# An antibody Fv at the helix and strand surface of a monooxygenase

## The starting design

The starting design was an antibody Fv modelled against an antibiotic biosynthesis monooxygenase from a Planctomycetota bacterium. All structures and binding outcomes described here were computed, and none was measured experimentally.

Target sequence: MRIIIAEMKAAPGKRAQLIDLLNGMLEPSRMEPGCISYRYFFSSEDPDLVHFYEQWQNQAAIDEHFASDHFRDLGVRIPDLIISGPDIRIYDAAPVEPAIS

Starting design: VH: DVQLQESGPSLVKPSQTLSLTCSVTGDSVSRGYWSWIRKFPGNRLEYMGFVDSNGRTFYNPSLKSRISITRDTSKNQYYLDLNSVTTEDTATYYCANEDLEYWGQGTLVTVSA VL: DIVLTQSPATLSVTPGNSVSLSCRASQSVSIMLHWYQQKSHESPRLLIKYVLFRVSGIPSRFSGSGSGTDFTLSINSVETEDFGMYFCQQSYEEPLTFGGGTKLEIK

Folding the sequences together gives this model.
Amino acid sequence: MRIIIAEMKAAPGKRAQLIDLLNGMLEPSRMEPGCISYRYFFSSEDPDLVHFYEQWQNQAAIDEHFASDHFRDLGVRIPDLIISGPDIRIYDAAPVEPAIS
Amino acid sequence: DVQLQESGPSLVKPSQTLSLTCSVTGDSVSRGYWSWIRKFPGNRLEYMGFVDSNGRTFYNPSLKSRISITRDTSKNQYYLDLNSVTTEDTATYYCANEDLEYWGQGTLVTVSA
Amino acid sequence: DIVLTQSPATLSVTPGNSVSLSCRASQSVSIMLHWYQQKSHESPRLLIKYVLFRVSGIPSRFSGSGSGTDFTLSINSVETEDFGMYFCQQSYEEPLTFGGGTKLEIK
Repeated sequence: MRIIIAEMKAAPGKRAQLIDLLNGMLEPSRMEPGCISYRYFFSSEDPDLVHFYEQWQNQAAIDEHFASDHFRDLGVRIPDLIISGPDIRIYDAAPVEPAIS
Repeated sequence: DVQLQESGPSLVKPSQTLSLTCSVTGDSVSRGYWSWIRKFPGNRLEYMGFVDSNGRTFYNPSLKSRISITRDTSKNQYYLDLNSVTTEDTATYYCANEDLEYWGQGTLVTVSA
Repeated sequence: DIVLTQSPATLSVTPGNSVSLSCRASQSVSIMLHWYQQKSHESPRLLIKYVLFRVSGIPSRFSGSGSGTDFTLSINSVETEDFGMYFCQQSYEEPLTFGGGTKLEIK
């Protein structure tokens, strides 16, 4: 399983437009066969700071996401709406089961 | 407004140690990764290594036996030491932040007898 | 080490025309590919992150494309301030590596 964490900060006066763009990513991304979860959050300490949290089955799923029309559209539109980022981190991860005894 | 600035000697003799300082403002060297990169004559860029938030280091294998990167969080500085230099180490040296988005101005270090 | 091969080494262009700069990786780097500009006597300037994401303040005439091993930086309607060196850089695995650069010069 792969985890993507992405961070970006809305440009002054662009928060509502950024939300509209990011909301447009939700359903198309979740409909991809390899998507396990896809959502974003705002920082409680900075209302313009966005964190994406995404879970994908494997690298092939991520490669299909990055090749998608909705990801490309995001790449074209997002630079004018943010003042920092995106900062993308990808982790290879597996759930750790608690000890059962 | 993260700013980085290199300082140190511009001339080093062969077999000596090249020592540089990066002074950081607008961020703390106690967080993230802090890198050194050099640019040779002929425009070839080489990533040298980093020091992280725990003081752990990564060094390019091409330099591993000669390179040391350290930090001083009280001064908000980090350092490059490159041992046993030769004329092949003549380059412009840059410090940069974790994502290589903010770079210092660069300092030319010439290794010459 | 992942080798990034940039072509052409030098690209001569008349201002107002469009150009494309190529970067090829010796193995897949996914979208962990970034583009820098370096003008004479300046530090490298990050233009585009993760193939596609133009950095704040970079003109919209700059764009990136590609994935895996083959990447392109495009400059639509080159301006005189665009002349200089362009480098690709991968962050897929350590050590981070740079391409050999493409010099963009006036024709």

Numbering runs sequentially along each chain rather than by an antibody scheme. Binder residues carry the prefix VH or VL, and unprefixed residues belong to the target.

VL supplied most of the interface. Against the target's helices, VL I31 lay on F66 and F71, VL L52 on F71, and VL F53 on F71, G75, I78 and the loop residue P86. VL R54 rested on P79 and formed a salt bridge with D80, while VL S56 touched I83.

Along the target's strand, VL M32 met I90, and VL Y50 lay against I88 and hydrogen-bonded to its backbone. The framework residue VL K49 paired with D87 and hydrogen-bonded to the P86 backbone. In CDR-H3, VH E98 and VH D99 formed salt bridges with R89, although VH D99 and VH E101 also sat near the like-charged D87.

## CDR-L1 and CDR-L2 along the strand and helices

The first mutant combined VH N54S with VL M32F and was predicted to be affinity-neutral. VH position 54 had no stable contact with either side chain. At VL position 32, phenylalanine covered I90 as methionine had, apparently trading one hydrophobic partner for another. The starting design remained the baseline, meaning the best design so far, on which each mutant was built.

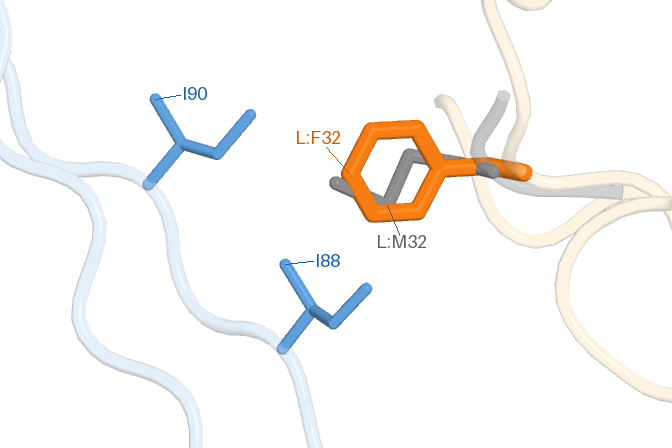
VL M32F near target I88 and I90, with the old side chain in gray, the new one in orange and target residues in blue. Dashes in these pictures mark polar contacts in a single prediction; some don't hold up in repeat predictions, and the text doesn't count them.

With VL M32Q and VL Y50F, predicted engagement of the target intensified. VL Q32 only grazed I90. VL F50 gave up the tyrosine's backbone hydrogen bond but lay against D87 as well as I88, and VL K49 gained contact with G85. Removing the hydroxyl may have let the ring settle closer to the strand, although the swaps were not tested separately. Both entered the baseline.

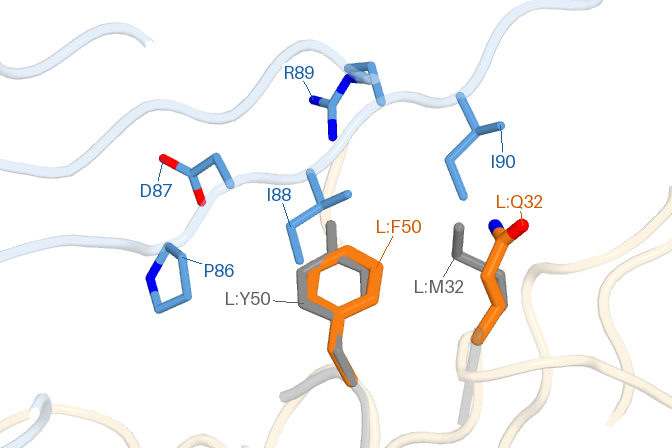
VL Y50F and VL M32Q beside the target stretch from P86 to I90.

The mutant carrying VL Q32M, VL F50Y, VL L52F and VL P95L was predicted to bind less favorably than the baseline. VL Y50 regained its hydrogen bond to I88 but left D87, and VL M32 met F66 instead of I90. Leucine at VL position 52 had reached both F71 and G75 in the baseline, whereas phenylalanine kept only G75. VL position 95 stayed out of contact, and a hydrogen bond from VL S30 to Q59 disappeared. Poorer packing at VL positions 50 and 52 was a plausible cause, and the swaps were discarded.

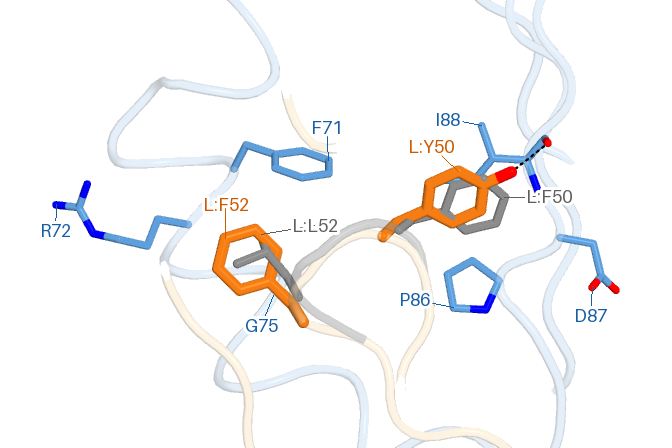
VL L52F and VL F50Y with target F71, R72, G75 and P86 to I88.

The binder bearing VL F50I and VL F53E was predicted to adhere far worse than the baseline. It could not be placed reliably, so its contacts were unknown. The swaps removed one ring from D87 and I88 and another from F71, G75, I78 and P86. A carboxylate would be costly to bury in that nonpolar patch, although the loss of either ring could have contributed. Neither swap was kept.

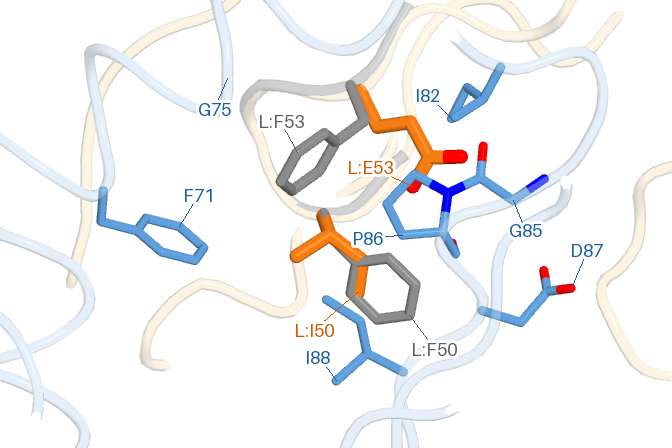
VL F53E and VL F50I laid onto the baseline pose, with target F71, G75, I82 and G85 to I88.

## CDR-H3 and the strand's charges

The pairing of VH D99K with VL Y92F was predicted to be affinity-enhancing. The aspartate had bridged to R89 while sitting near the negative D87. Lysine instead lay against D87 and formed a salt bridge with it. VL F92 lost the tyrosine's faint touch on Q59, and VL L52 slipped off G75. Relief of repulsion near D87 seemed the likelier explanation, but the swaps were not separated. Both were carried forward.

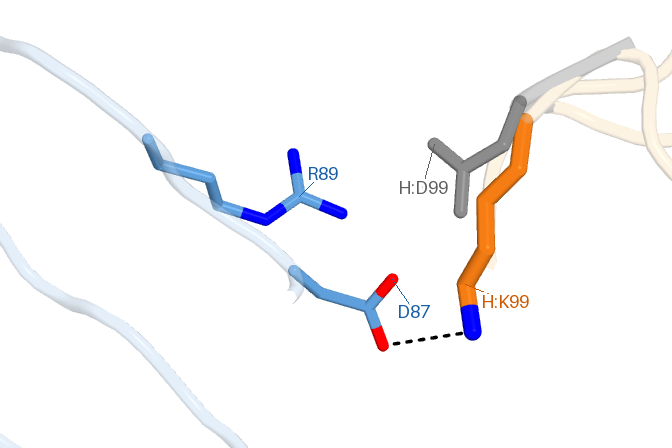
VH D99K beside target D87 and R89.

## The hydrophobic surface and its surroundings

Predicted engagement persisted essentially unchanged with VL V29I and VL Q32F. VL position 29 made no lasting contact before or after. VL F32 rested on I90, which glutamine had only brushed, while the bond from VL S30 to Q59 was lost. The added packing brought no evident net gain, and the baseline stood.

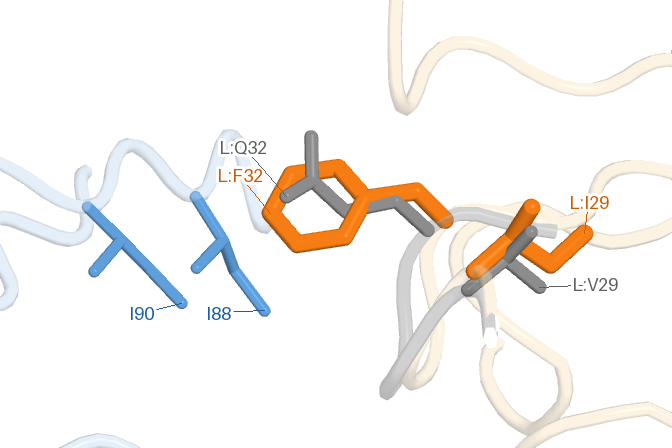
VL Q32F and VL V29I with target I88 and I90.

In the modelled complex, the VL I31V and VL F53L mutant bound far less favorably than the baseline. Valine retained F66 but no longer reached F71, and leucine held F71 but lost G75, I78 and P86. VL R54 also lost its salt bridge with D80, VL F50 left D87, and VL K49 left G85. New contacts from VL S30 to Q59, VL F50 to F66 and VL S56 to the I82 backbone did not compensate. Because both swaps preserved hydrophobicity, the result suggested that size and shape mattered here too. The mutant was set aside.

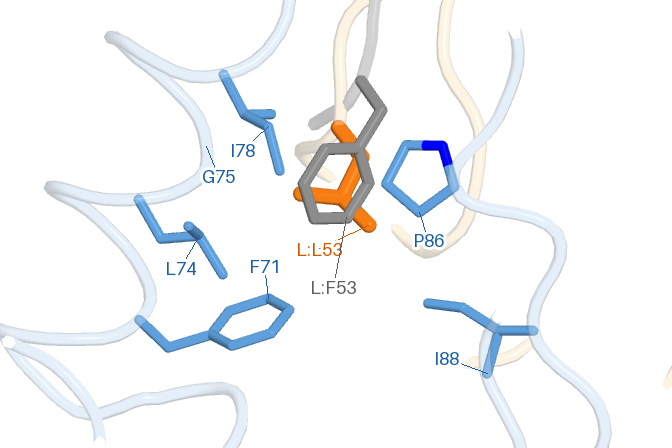
VL F53L among target F71, L74, G75, I78, P86 and I88.

A binder with VH N54S, VL F50Y, VL V51A and VL L52Y was expected to hold the target less well than the baseline. The swaps at VH position 54 and VL position 51 involved no stable contacts. VL Y50 again exchanged packing on D87 for the hydrogen bond to I88, and VL S30 lost Q59. VL Y52 lay on R72 rather than F71, suggesting that a ring fitted the leucine's site poorly. None of these swaps advanced.

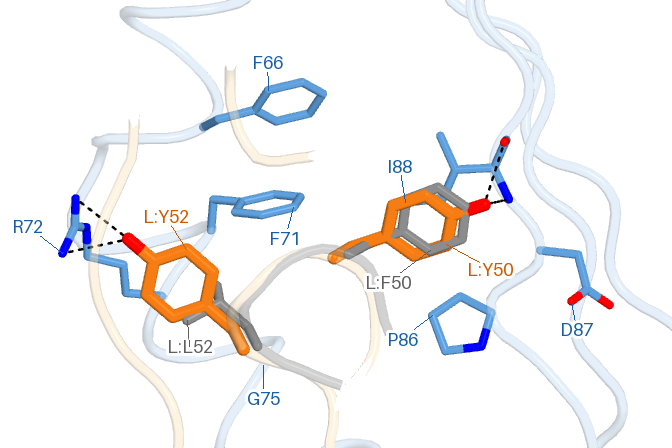
VL F50Y and VL L52Y with target F66, F71, R72, G75 and P86 to I88.

Together, VH S53P, VL Q32F, VL V51A and VL S91D were predicted to enhance affinity. Only VL F32 touched the target, now covering both I88 and I90 where glutamine had grazed I90. VL F50 extended onto P86, while VL S30 again lost Q59, so that bond appeared dispensable. Since phenylalanine at VL position 32 had given no gain earlier, the other swaps may have helped position the loops, though the contacts could not establish this. All four joined the baseline.

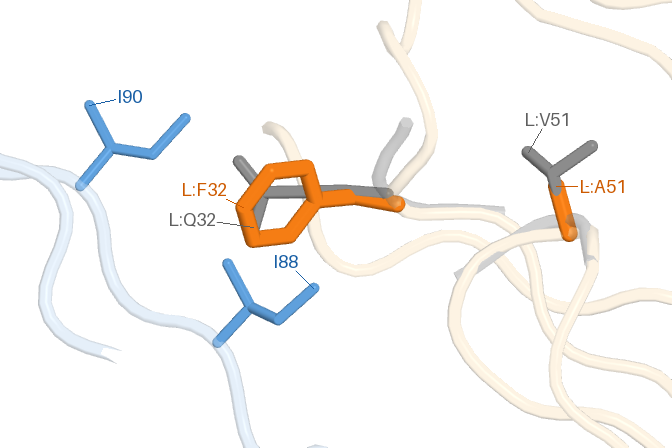
VL Q32F and VL V51A with target I88 and I90.

Modelled engagement waned with VH R56N, VL F50Y, VL L52Y and VL E93D. The first and last swaps were out of contact. This time VL Y50 kept the phenylalanine's packing on P86, D87 and I88 and added its hydrogen bond. VL Y52, however, left the leucine's partners F71 and G75 to lie against R72 and hydrogen-bond with it. VL K49 lost G85, and VL S56 lost I83. The added hydrogen bonds apparently did not offset the lost packing, and the baseline was retained.

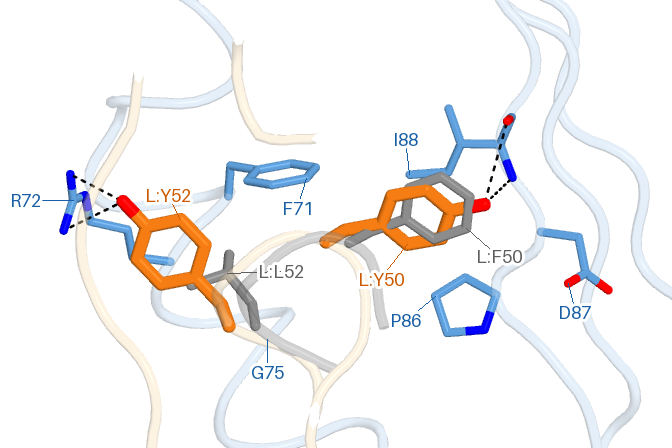
VL F50Y and VL L52Y beside target F71, R72, G75 and P86 to I88.

## Peripheral loops and the central contacts

The mutant with VH R56K and VL P95L was computed to bind about as favorably as the baseline. Neither position engaged the target before or after the swaps, which was consistent with their tolerance of change. Neither was adopted.

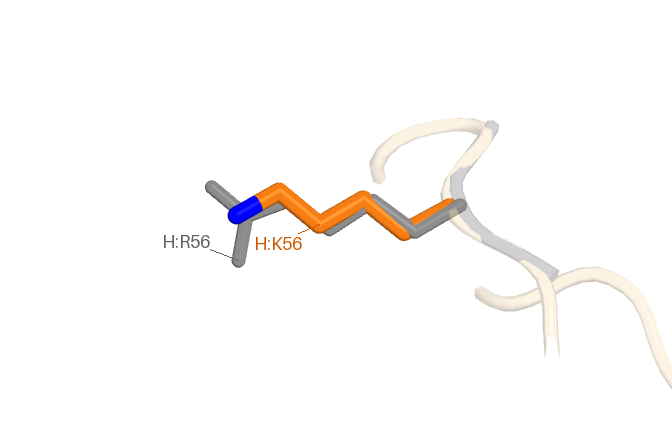
VH R56K, with no target residue near enough to be drawn.

The binder bearing VH Y33K, VH K99N, VL F50Y and VL L52Y was predicted to grip the target less well. VH position 33 remained out of contact. In this baseline VH K99 sat near the positive R89 without its earlier salt bridge, and asparagine replaced that arrangement with a hydrogen bond to D87. VH E101 moved away from D87, and VL Y50 kept its packing while bonding to I88. Against these seemingly helpful changes, VL Y52 only skimmed F66, F71 and G75, and VL K49 lost G85. VL position 52 was again suspect, but a ring there had always been accompanied by VL F50Y, so their effects could not be separated. The baseline stayed.

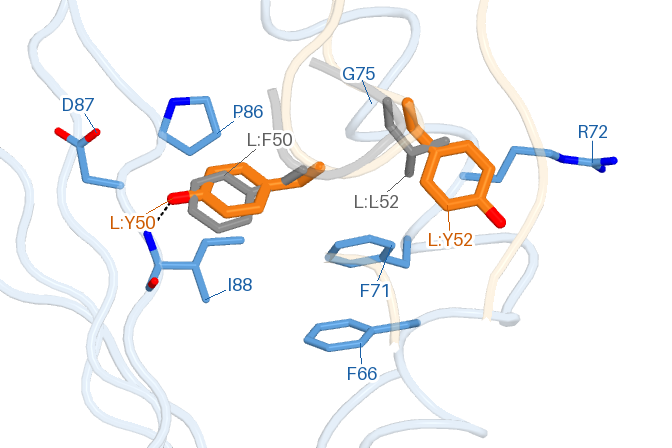
VL F50Y and VL L52Y shown with target F66, F71, R72, G75 and P86 to I88.

The combination of VL F32L, VL L52D, VL F53W and VL S56E was predicted to be strongly affinity-reducing and yielded no dependable pose. It shrank the side chain covering I88 and I90, and enlarged the ring that had fitted among F71, L74, G75, I78 and P86. It also introduced acids at positions that had touched F71, G75 and I83. Crowding or buried charge could each have been responsible, and the mutant was dropped.

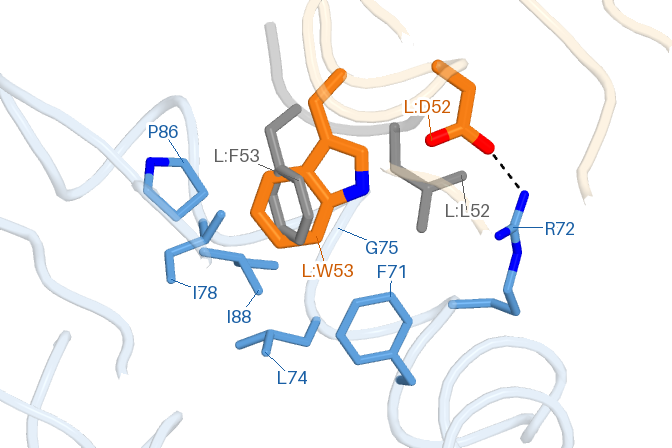
VL F53W and VL L52D with target F71, R72, L74, G75, I78, P86 and I88.

With VH V29I and VH R56K, computed engagement remained about the same. Both positions were out of contact throughout. VH K99 and VH E101 moved away from their like-charged neighbors R89 and D87 without evident benefit, suggesting that those repulsions were mild. The baseline was unchanged.

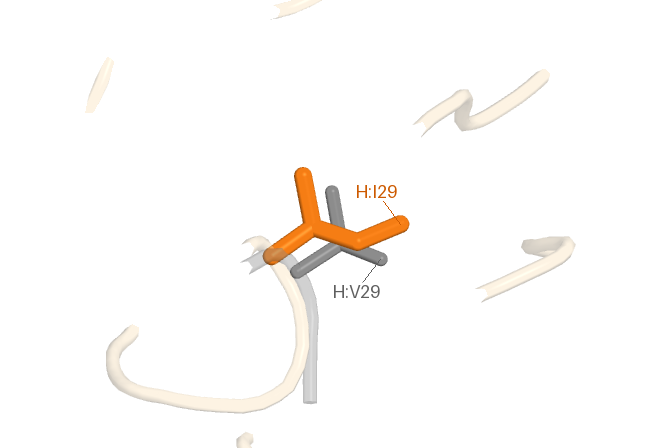
VH V29I, with no target residue within drawing distance.

The mutant carrying VH E98A, VL I31E, VL F50Q and VL S56D was predicted to bind far less favorably than the baseline, and its position on the target was uncertain. The swaps removed the acid paired with R89 and replaced the ring on P86, D87 and I88 with an amide. They also placed acids at the positions facing F66, F71 and I83. With so many contacts altered, no single swap could be blamed, and none was retained.

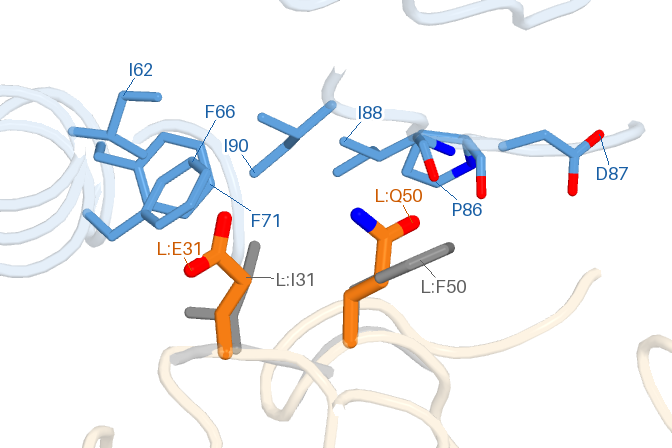
VL I31E and VL F50Q laid onto the baseline pose, with target I62, F66, F71, P86 to I88 and I90.

## The resulting interface

The best design overall was the baseline established by the ninth mutant. It differed from the start by VH S53P, VH D99K, VL M32F, VL Y50F, VL V51A, VL S91D and VL Y92F. It was predicted to bind far better than the starting design, and its interface was modelled with confidence.

Final design: VH: DVQLQESGPSLVKPSQTLSLTCSVTGDSVSRGYWSWIRKFPGNRLEYMGFVDPNGRTFYNPSLKSRISITRDTSKNQYYLDLNSVTTEDTATYYCANEKLEYWGQGTLVTVSA VL: DIVLTQSPATLSVTPGNSVSLSCRASQSVSIFLHWYQQKSHESPRLLIKFALFRVSGIPSRFSGSGSGTDFTLSINSVETEDFGMYFCQQDFEEPLTFGGGTKLEIK

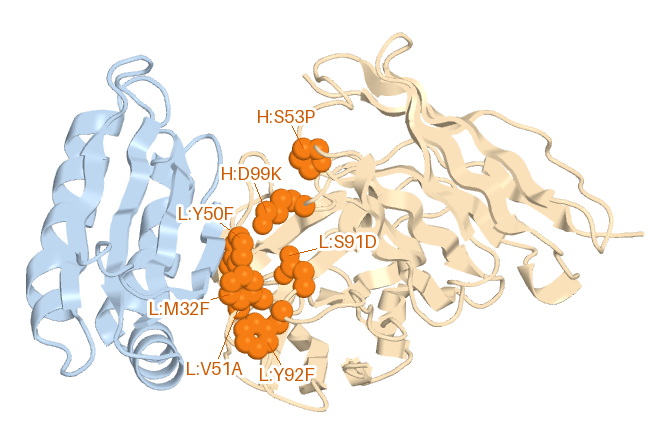
The final complex, with the target in pale blue, the binder in pale orange and side chains that differ from the start as orange spheres.

The predictions favored a continuous hydrophobic face built from VL. Against the helices, this meant VL I31 on F66 and F71, VL L52 on F71 and G75, and VL F53 spanning F71, L74, G75, I78 and P86. Along the strand, they favored VL F50 over P86, D87 and I88. VL F32 covered I88 and I90, although that position also tolerated methionine and glutamine.

Around this face, the favored design kept complementary charges, with VL K49 at D87, VL R54 at D80 and VH E98 at R89, and the small VL S56 beside I83. Lysine appeared preferable to aspartate at VH position 99, though its salt bridge did not persist.

Because swaps always came in groups, the cautions apply to combinations. The predictions disfavored mutants that put acids against the nonpolar surface, removed the ring at VL position 50, replaced VL F53, or paired VL Y50 with an aromatic residue at VL position 52. Across the series, they favored well-fitted hydrophobic packing over additional hydrogen bonds.